The target is NAD(P)H-quinone oxidoreductase subunit N from the chromatophore of Paulinella chromatophora: MPLLLTGQEFRRDLERDGALALFVPLEGGAETRLMRRLRAVGYKAYLTSAKGLGDPEAYLLKLHEQHVPHLGRRMSTEGKPEGKSVGHVPKVMPMLGPLLEGKSPILLWLLEGQVLSSSELSAISNLPKREPRLKIVVEMGGARALRWESLGKLVESR

The starting design was a 64-residue helical minibinder: DFYEKLRKIIKKLDPFQKEMYSDNLKWAKKKGYSDEQVFNSMYNMAMRNVGEDKKEEFYEIKEQ

Structure prediction before any mutation:
């Protein structure tokens, strides 16, 4: 299959459905080309892991609280970073805030989507309905050949 | 002081990550977020997207 046609089909499906689940061959590389082609036609992209999103809408679009990441090692014996009381969670700005103020189409590319619950996937699949400029790709597990499907339909079938 | 720490972190990111984070920093300054909010947001973004070898380095920068 010509790579140019695959990119056109991917973009058409992404723009039609808003959110796609993407299954990538072990050899890799095809997903990078898909992303590059979308950026070339004007998409502003943000790439990040799907781990620890919590409430996807809050994390991506709203001012929210998020635990400060640690090295995967113990917190201090006091349990409070920088002398603040236990459980203080710093507020963070929305992840997509700067992209939402422009007029460019927005591409959110989530890695490690296999860790997401059905509830999280459903929430993610609905975000493009509320923000039409936002398109989302969630990398799921691998496959023998590059393929993708509507994220919303994937969630409904489960 | 928060911006000094951010400069150290951003220097260690790959070029694609630097571009994403630079755009976020410019936007945050325009919106008037506090220095602490900007630092926490950018630090969290960096920590989510780097390998384990860089996480210890970033944690040390944060704790300075």
């Amino acid at each position: 299959m010509p790579l140019l046609l695959t990119g056109q089909e991917f973009r058409r499906d992404l723009e039609r459905d808003g959110a796609l689940a993407l299954f990538v061959p072990l050899e890799g590389g095809a997903e990078t080309r898909l992303m590059r082609r979308l950026r070339a036609v004007g998409y502003k992209a943000y790439l990040t892991s799907a781990k620890g999103l919590g409430d996807p809408e809050a994390y991506l679009l709203k001012l929210h609280e998020q635990h400060v990441p640690h090295l995967g090692r113990r917190m201090s014996t006091e349990g409070k970073p920088e002398g603040k009381s236990v459980g203080h969670v710093p507020k963070v700005m929305p992840m997509l805030g700067p992209l939402l103020e422009g007029k460019s189409p927005i591409l959110l590319w989530l890695l490690e989507g296999q860790v997401l619950s059905s509830s999280e996937l459903s929430a993610i699949s609905n975000l493009p309905k509320r923000e039409p400029r936002l398109k989302i790709v969630v990398e799921m597990g691998g496959a023998r050949a590059l393929r993708w499907e509507s994220l919303g339909k994937l969630v409904e079938s489960r | 002081d928060f911006y000094e720490k951010l400069r150290k972190i951003i220097k260690k990111l790959d070029p694609f990550q630097k571009e994403m984070y630079s755009d976020n920093l410019k936007w945050a300054k325009k919106k008037g977020y506090s220095d602490e909010q900007v630092f926490n947001s950018m630090y969290n973004m960096a920590m989510r997207n780097v390998g384990e070898d860089k996480k210890e380095e970033f944690y040390e920068i944060k704790e300075q």

The site on the target includes a strand carrying Tyr46, Leu47 and Thr48, a largely hydrophobic stretch from Met93 to Pro98 with Glu101 just beyond it, and a loop presenting Val68, Leu71 and Gly72. All structures and binding outcomes here were computed, not measured. Swaps always refer to binder residues.

## Trial 1: Positions 20, 44, 45, 62

When introduced together, Met20Gln, Asn44Leu, Met45Gln and Lys62Tyr had essentially no effect on predicted binding. Neither this variant nor the start could be placed reliably on the target, and the start remained the running best.

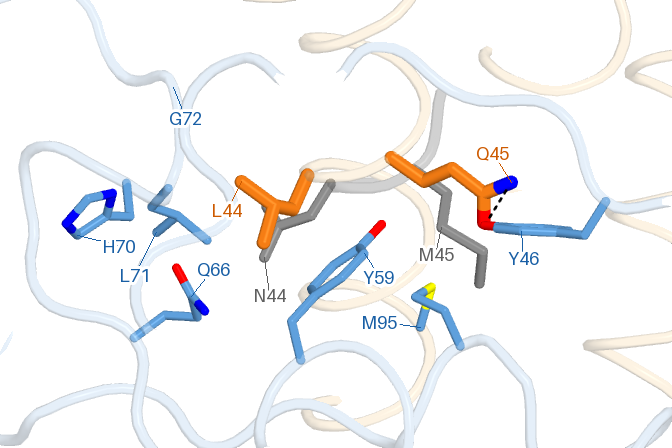
Asn44Leu and Met45Gln, with old side chains gray, new ones orange, and target residues including Tyr46, Tyr59 and Leu71 blue. Throughout, dashed lines are the polar contacts of just the one model drawn; a bond that most other predictions lack is treated as absent in the text.

## Trial 2: Positions 17, 33, 40, 43

The Gln17Thr, Tyr33Phe, Asn40Val and Tyr43Phe variant showed predicted binding as poor as the start's. Trimming these polar groups left the binding mode unresolved.

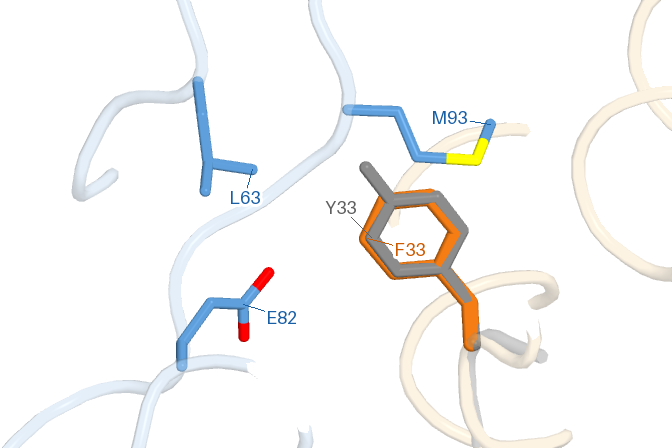
Tyr33Phe near target Leu63 and Met93, with the old binder overlaid on the new pose.

## Trial 3: Position 45

With Met45Gln alone, the complex was predicted to form about as readily as before. Trading a thioether for an amide was not enough to define an interface.

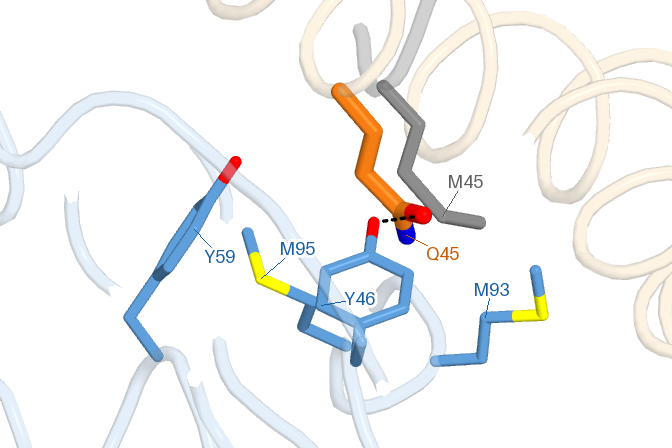
Met45Gln with target Tyr46, Tyr59, Met93 and Met95.

## Trial 4: Positions 27, 31, 45, 48

Combining Trp27Gln, Lys31His, Met45Ile and Arg48Tyr was likely a wash, with predicted binding just as poor. There were still no trustworthy contacts to interpret.

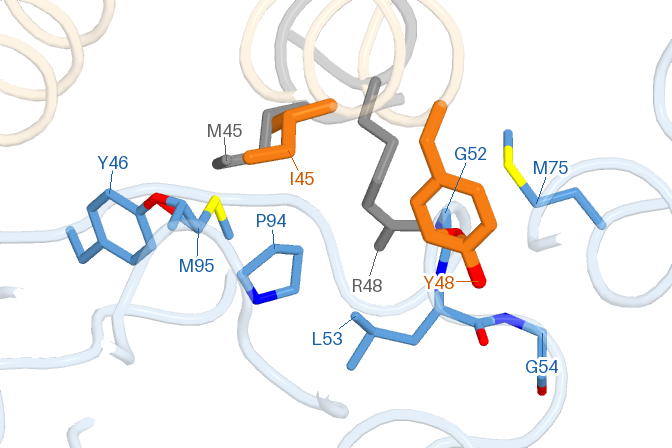
Arg48Tyr and Met45Ile near target Tyr46, Leu53 and Met95.

## Trial 5: Positions 24, 45, 62, 63

With Asn24Leu, Met45Gln, Lys62Tyr and Glu63Asn included, the binder was expected to slightly outbind the running best. All four were carried forward.

A defined pose emerged. Leu24 on helix 2 nestled against target Met93, Met95 and Pro98, a natural home for an aliphatic side chain. Gln45 on helix 3 hydrogen-bonded to target Tyr46, Thr48 and Tyr59. On helix 4, Tyr62 lay against target Leu71 and Gly72, while Asn63 bonded to that glycine's backbone. Gln45 had not helped alone, so the gain probably needed at least one of its companions.

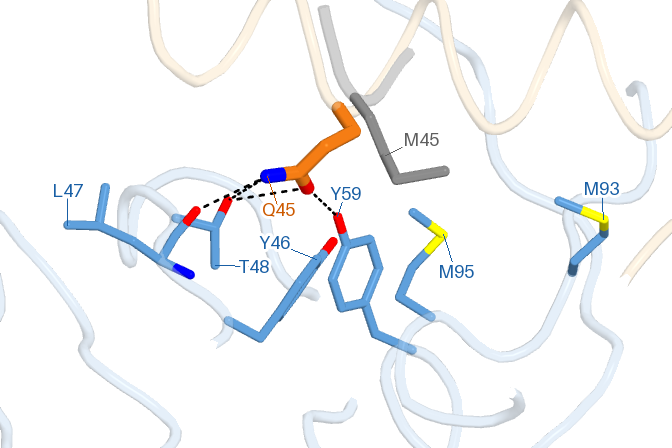
Met45Gln among target Tyr46, Thr48, Tyr59 and Met95.

## Trial 6: Position 20

In silico, Met20Tyr left affinity about the same and was not kept. Met20 on helix 2 had rested on target Tyr46. With tyrosine the placement became uncertain, so nothing supported a useful pairing of the rings.

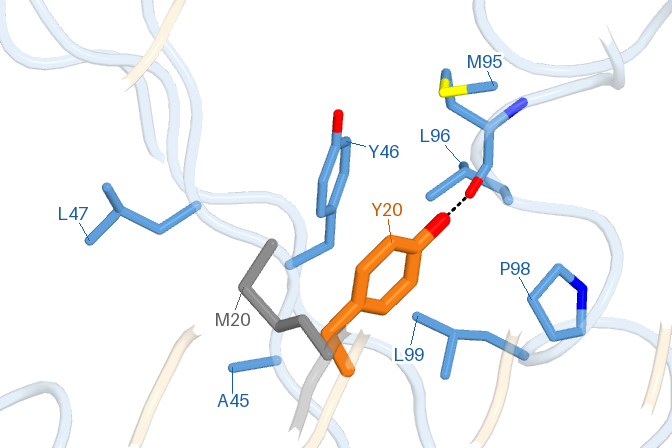
Met20Tyr near target Tyr46, Leu47 and Pro98.

## Trial 7: Position 20

When introduced into this binder, Met20Gln improved predicted binding and gave the new running best.

Glutamine kept the contact with target Tyr46, reached target Leu47 and hydrogen-bonded to its backbone. It is about as long as methionine, but its amide can satisfy an exposed strand backbone, which plausibly explains the gain. Binder Asn40 and Tyr43 also picked up target Leu71 and Gly72, respectively. This swap had been part of the neutral trial 1, suggesting that it depended on the surrounding interface.

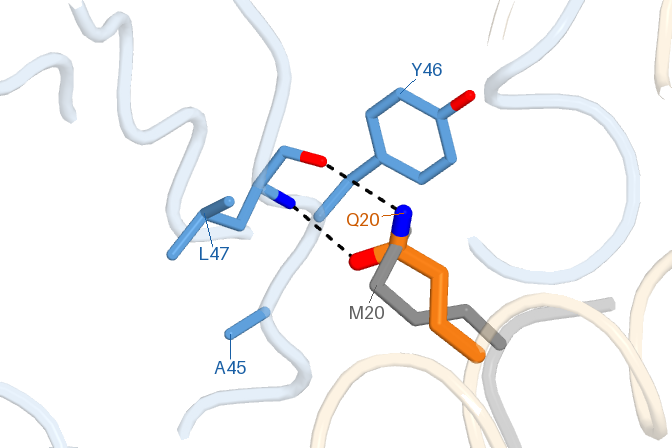
Met20Gln beside target Ala45, Tyr46 and Leu47.

## Trial 8: Positions 7, 17, 28, 44

The Arg7Lys, Gln17Thr, Ala28Gly and Asn44Leu variant showed sharply reduced binding in the prediction, and lost its defined pose. Arg7 had lacked a steady partner, Gln17 had grazed target Leu47, and Ala28 and Asn44 had touched target Met93 and Val68, respectively. Glycine removes a contacting methyl and could loosen helix 2, though that swap was not isolated.

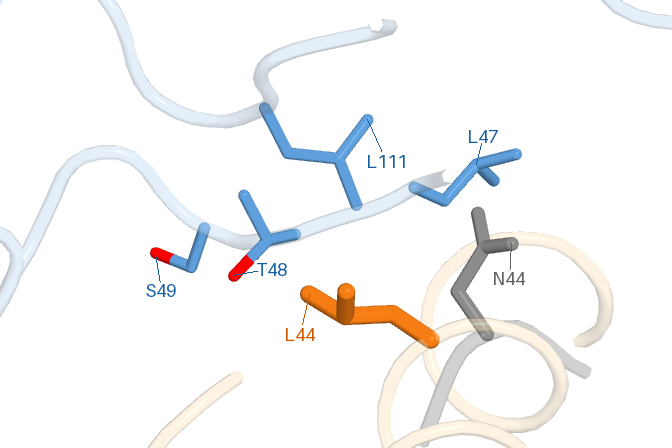
Asn44Leu near target Leu47, Thr48 and Ser49, with the old binder overlaid on the new pose.

## Trial 9: Positions 16, 27, 40, 62

After Phe16Glu, Trp27Tyr, Asn40Val and Tyr62Phe, the complex was expected to form about as readily, and the running best stood.

In a shifted pose, Glu16 made a salt bridge with target Arg39, while binder Glu19 lost its own. Tyr27 covered much the same surface as tryptophan but lacked its hydrogen bond to target Glu101. Val40 added target Pro90, and the ring at 62 moved from target Gly72 to Leu71. With binder Gln20's backbone bond also gone, gains and losses apparently cancelled.

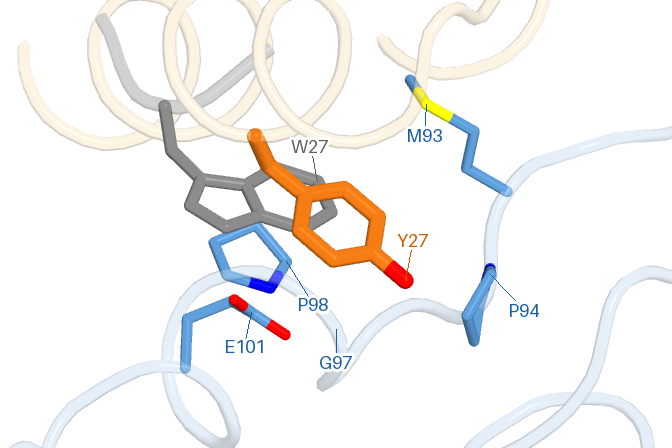
Trp27Tyr with target Met93, Pro94, Pro98 and Glu101.

## Trial 10: Positions 21, 40, 42, 45

Together, Tyr21Leu, Asn40Ile, Met42Ile and Gln45Val were a predicted setback, leaving no reliable placement. Asn40 had touched target Leu71, and Met42 target Met93. Valine cannot reproduce Gln45's hydrogen bonds, and adding three beta-branched residues may also have destabilized helix 3.

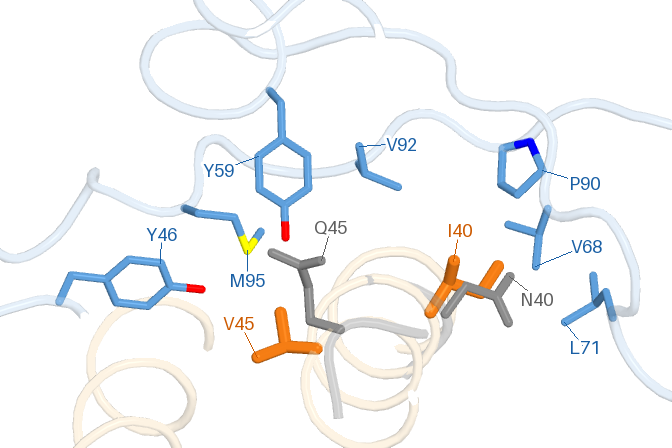
Gln45Val and Asn40Ile near target Tyr46, Tyr59 and Leu71.

## Trial 11: Positions 19, 24, 27, 62

Carrying Glu19Asp, Leu24Ile, Trp27Tyr and Tyr62Phe, the binder was predicted to fall far below the running best, with its pose unresolved. Both aromatic swaps had been tolerated in trial 9, which casts suspicion on the others. Aspartate may fall short of target Arg39, and isoleucine's earlier branch may fit the target's methionine patch poorly.

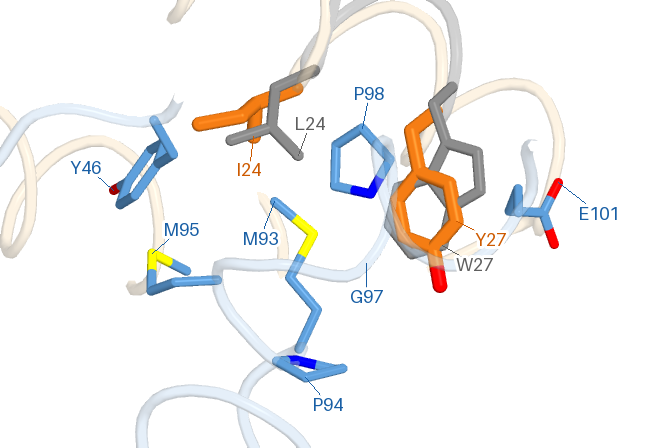
Trp27Tyr and Leu24Ile near target Met93, Met95, Pro98 and Glu101.

## Trial 12: Position 43

In silico, Tyr43Asn lowered affinity. The helix 3 tyrosine had leaned on target Gly72, and without it the binder had no dependable position. Glycine leaves backbone exposed for a broad ring to cover, and asparagine was probably too small for that job.

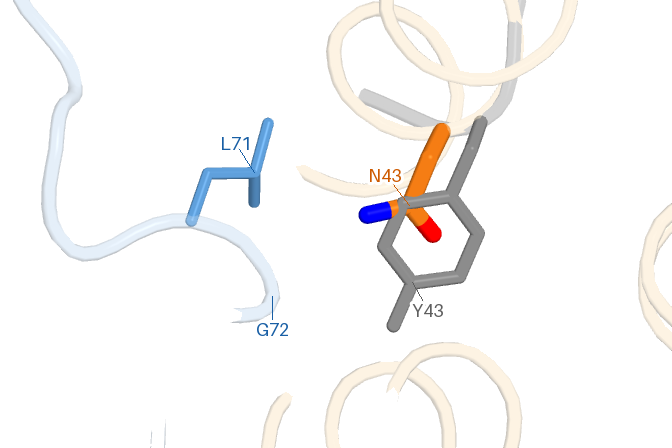
Tyr43Asn beside target Leu71 and Gly72.

## Trial 13: Positions 20, 24, 27, 44

When introduced together, Gln20Met, Leu24Met, Trp27Tyr and Asn44Leu impaired predicted binding.

Met20 gave up the backbone bond to target Leu47, Met24 lost target Met95, and Tyr27 lost the hydrogen bond to target Glu101. Position 44 moved from target Val68 to target Tyr59 and Gln66. Undoing trial 7 likely contributed, within a broader loosening along helix 2.

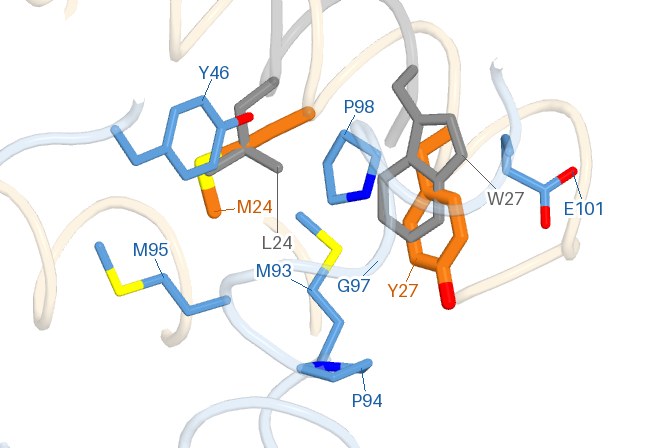
Trp27Tyr and Leu24Met near target Met93, Met95, Pro98 and Glu101.

## Trial 14: Positions 16, 19, 23, 40

The Phe16Gln, Glu19Phe, Asp23Val and Asn40Tyr variant showed greatly reduced modelled binding and no credible pose. Both Phe16 and Glu19 had engaged target Arg39, and Asp23 had skimmed target Pro98. Losing the salt bridge or crowding target Leu71 with Tyr40 could have hurt, but these effects cannot be separated.

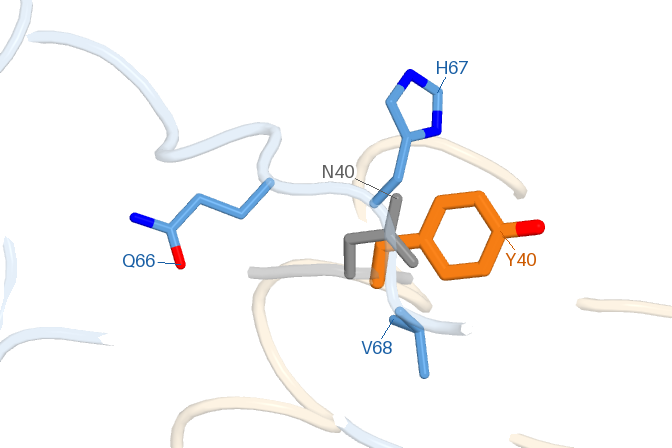
Asn40Tyr near target Gln66, His67 and Val68, with the old binder overlaid on the new pose.

## Trial 15: Positions 13, 18, 21, 44

With Leu13Met, Lys18Gln, Tyr21Leu and Asn44Leu, the complex was predicted to form more readily. All four joined the running best.

Only position 44 consistently touched the target. Asparagine had met target Val68, whereas leucine spanned target Val68 and Leu71, a better hydrophobic match. Binder Gln17 gained a backbone bond to target Leu47, and binder Tyr43 and Arg48 reached target Leu71 and Lys51, respectively. The contacts with target Arg39 disappeared, suggesting they were dispensable. Since Leu44 had also appeared in neutral and losing sets, its value may depend on context, and the other swaps may have helped indirectly.

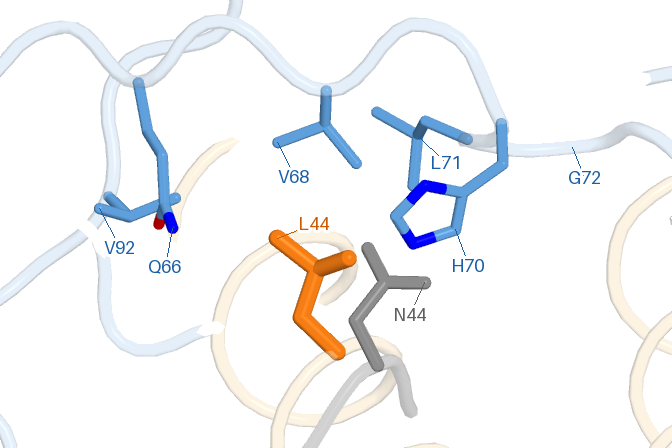
Asn44Leu among target Val68, Leu71 and Val92.

## Trial 16: Positions 20, 45, 48, 62

Combining Gln20Val, Gln45Tyr, Arg48Tyr and Tyr62Asn was a predicted wash and was not kept.

Val20 lost the backbone bond to target Leu47, but Tyr45 made one there in place of Gln45's polar network, perhaps compensating. Tyr48 stayed against target Lys51 and Gly52 without arginine's hydrogen bonds, and Asn62 only brushed target Gly72. The contacts do not fully explain why this cost so little.

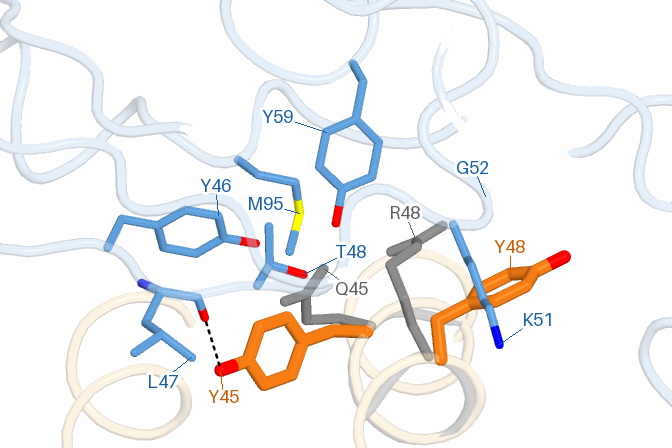
Gln45Tyr and Arg48Tyr near target Tyr46, Leu47, Lys51 and Gly52.

## Trial 17: Positions 24, 36, 49, 56

With Leu24Ser, Glu36Asn, Asn49Ser and Glu56Trp included, the binder was expected to badly underperform the running best, and could no longer be placed reliably.

Serine at 24 is probably too small and polar for the target's methionine patch. However, Glu36 had hydrogen-bonded to target His88, Asn49 to target Thr48 and Ser49, and Glu56 had formed a salt bridge with target Arg74, so the blame may be shared.

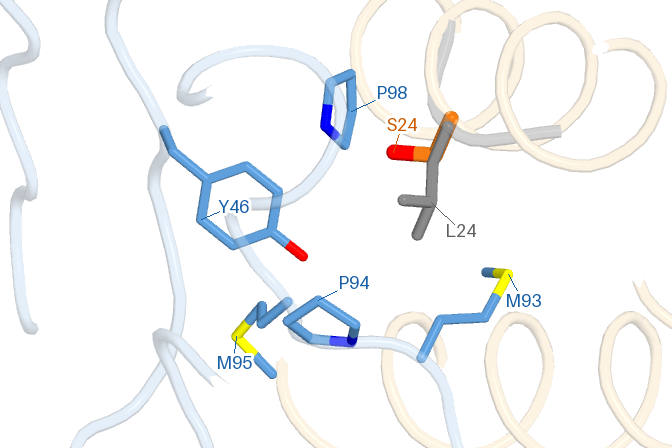
Leu24Ser facing target Met93, Met95 and Pro98.

## Trial 18: Position 1

In silico, Asp1Ser lowered affinity. Neither N-terminal residue held a steady target contact, yet binder Tyr43 lost target Leu71 and binder Leu44 lost target Val68 and Leu71. New salt bridges to target Glu101 and Lys84 apparently did not compensate. How this swap moved the interface is unclear.

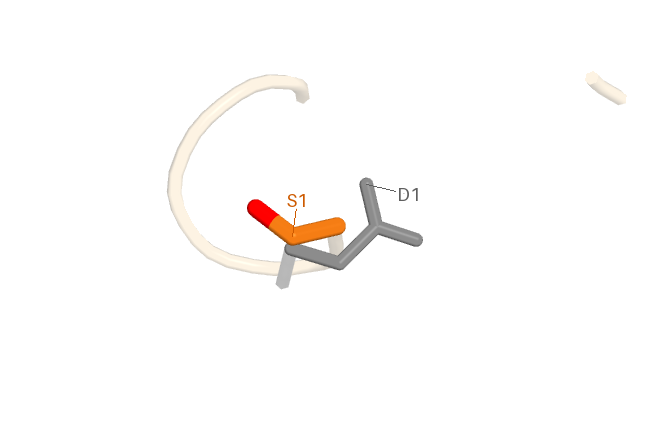
Asp1Ser, with no target residue close enough to draw.

## Trial 19: Positions 20, 24, 33, 38

When introduced together, Gln20Tyr, Leu24Tyr, Tyr33Ile and Val38Leu impaired predicted binding.

The pose shifted, possibly to accommodate the new rings. Both tyrosines found backbone hydrogen bonds along target Met93 to Met95, but the bonds from binder positions 17 and 20 to target Leu47 vanished. Ile33, in a loop, lost target Leu63, and Leu38 lost target Met93.

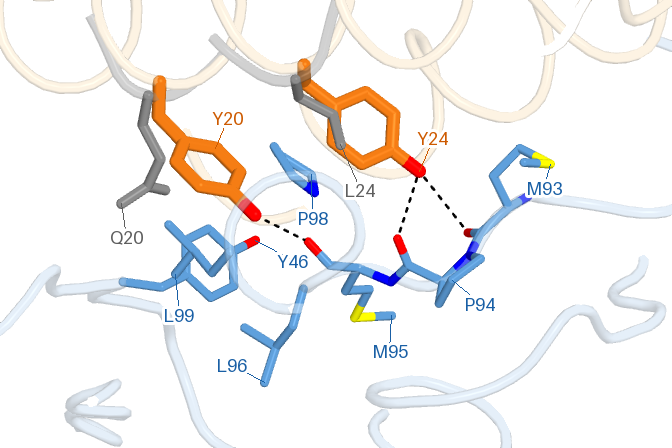
Leu24Tyr and Gln20Tyr near target Tyr46, Met93, Met95 and Pro98.

## What this target wants

The overall best came from trial 15 and carried Leu13Met, Lys18Gln, Met20Gln, Tyr21Leu, Asn24Leu, Asn44Leu, Met45Gln, Lys62Tyr and Glu63Asn. It was predicted to bind far better than the start, with moderate confidence in its interface.

Its sequence was: DFYEKLRKIIKKMDPFQQEQLSDLLKWAKKKGYSDEQVFNSMYLQAMRNVGEDKKEEFYEIYNQ

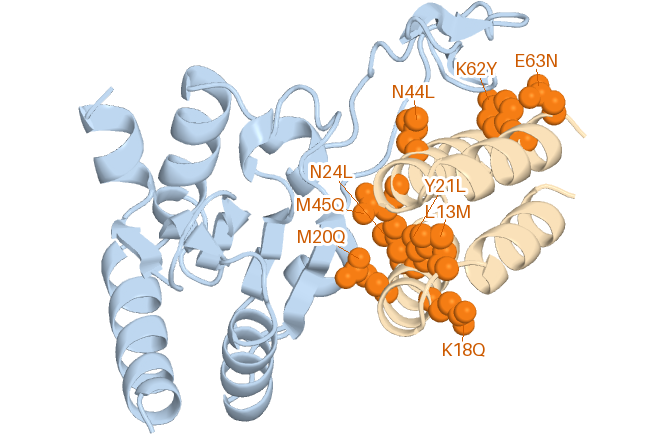
The final complex, with the target pale blue, the binder pale orange and side chains changed from the start as orange spheres.

The predictions favor hydrogen-bonding side chains along the target's Tyr46 to Ser49 strand: binder Gln17, Gln20, Gln45 and Asn49, with Arg48 reaching the loop beyond. Gln20 has the cleanest support, since it helped as a single swap.

They also favor covering both hydrophobic patches. Binder Leu24, Trp27 and Ala28 suit the target's Met93 to Pro98 stretch, while binder Tyr43, Leu44 and Tyr62 suit its Val68 to Gly72 loop. Of these, only Tyr43 was tested alone. Binder Lys31 and Glu56 add complementary charges for target Glu101 and Arg74.

They argue against a small polar residue at binder position 43 or a return to methionine at 20. More tentatively, because the swaps came in groups, they disfavor replacing Leu24, putting glycine at 28 and loading helix 3 with beta-branched residues.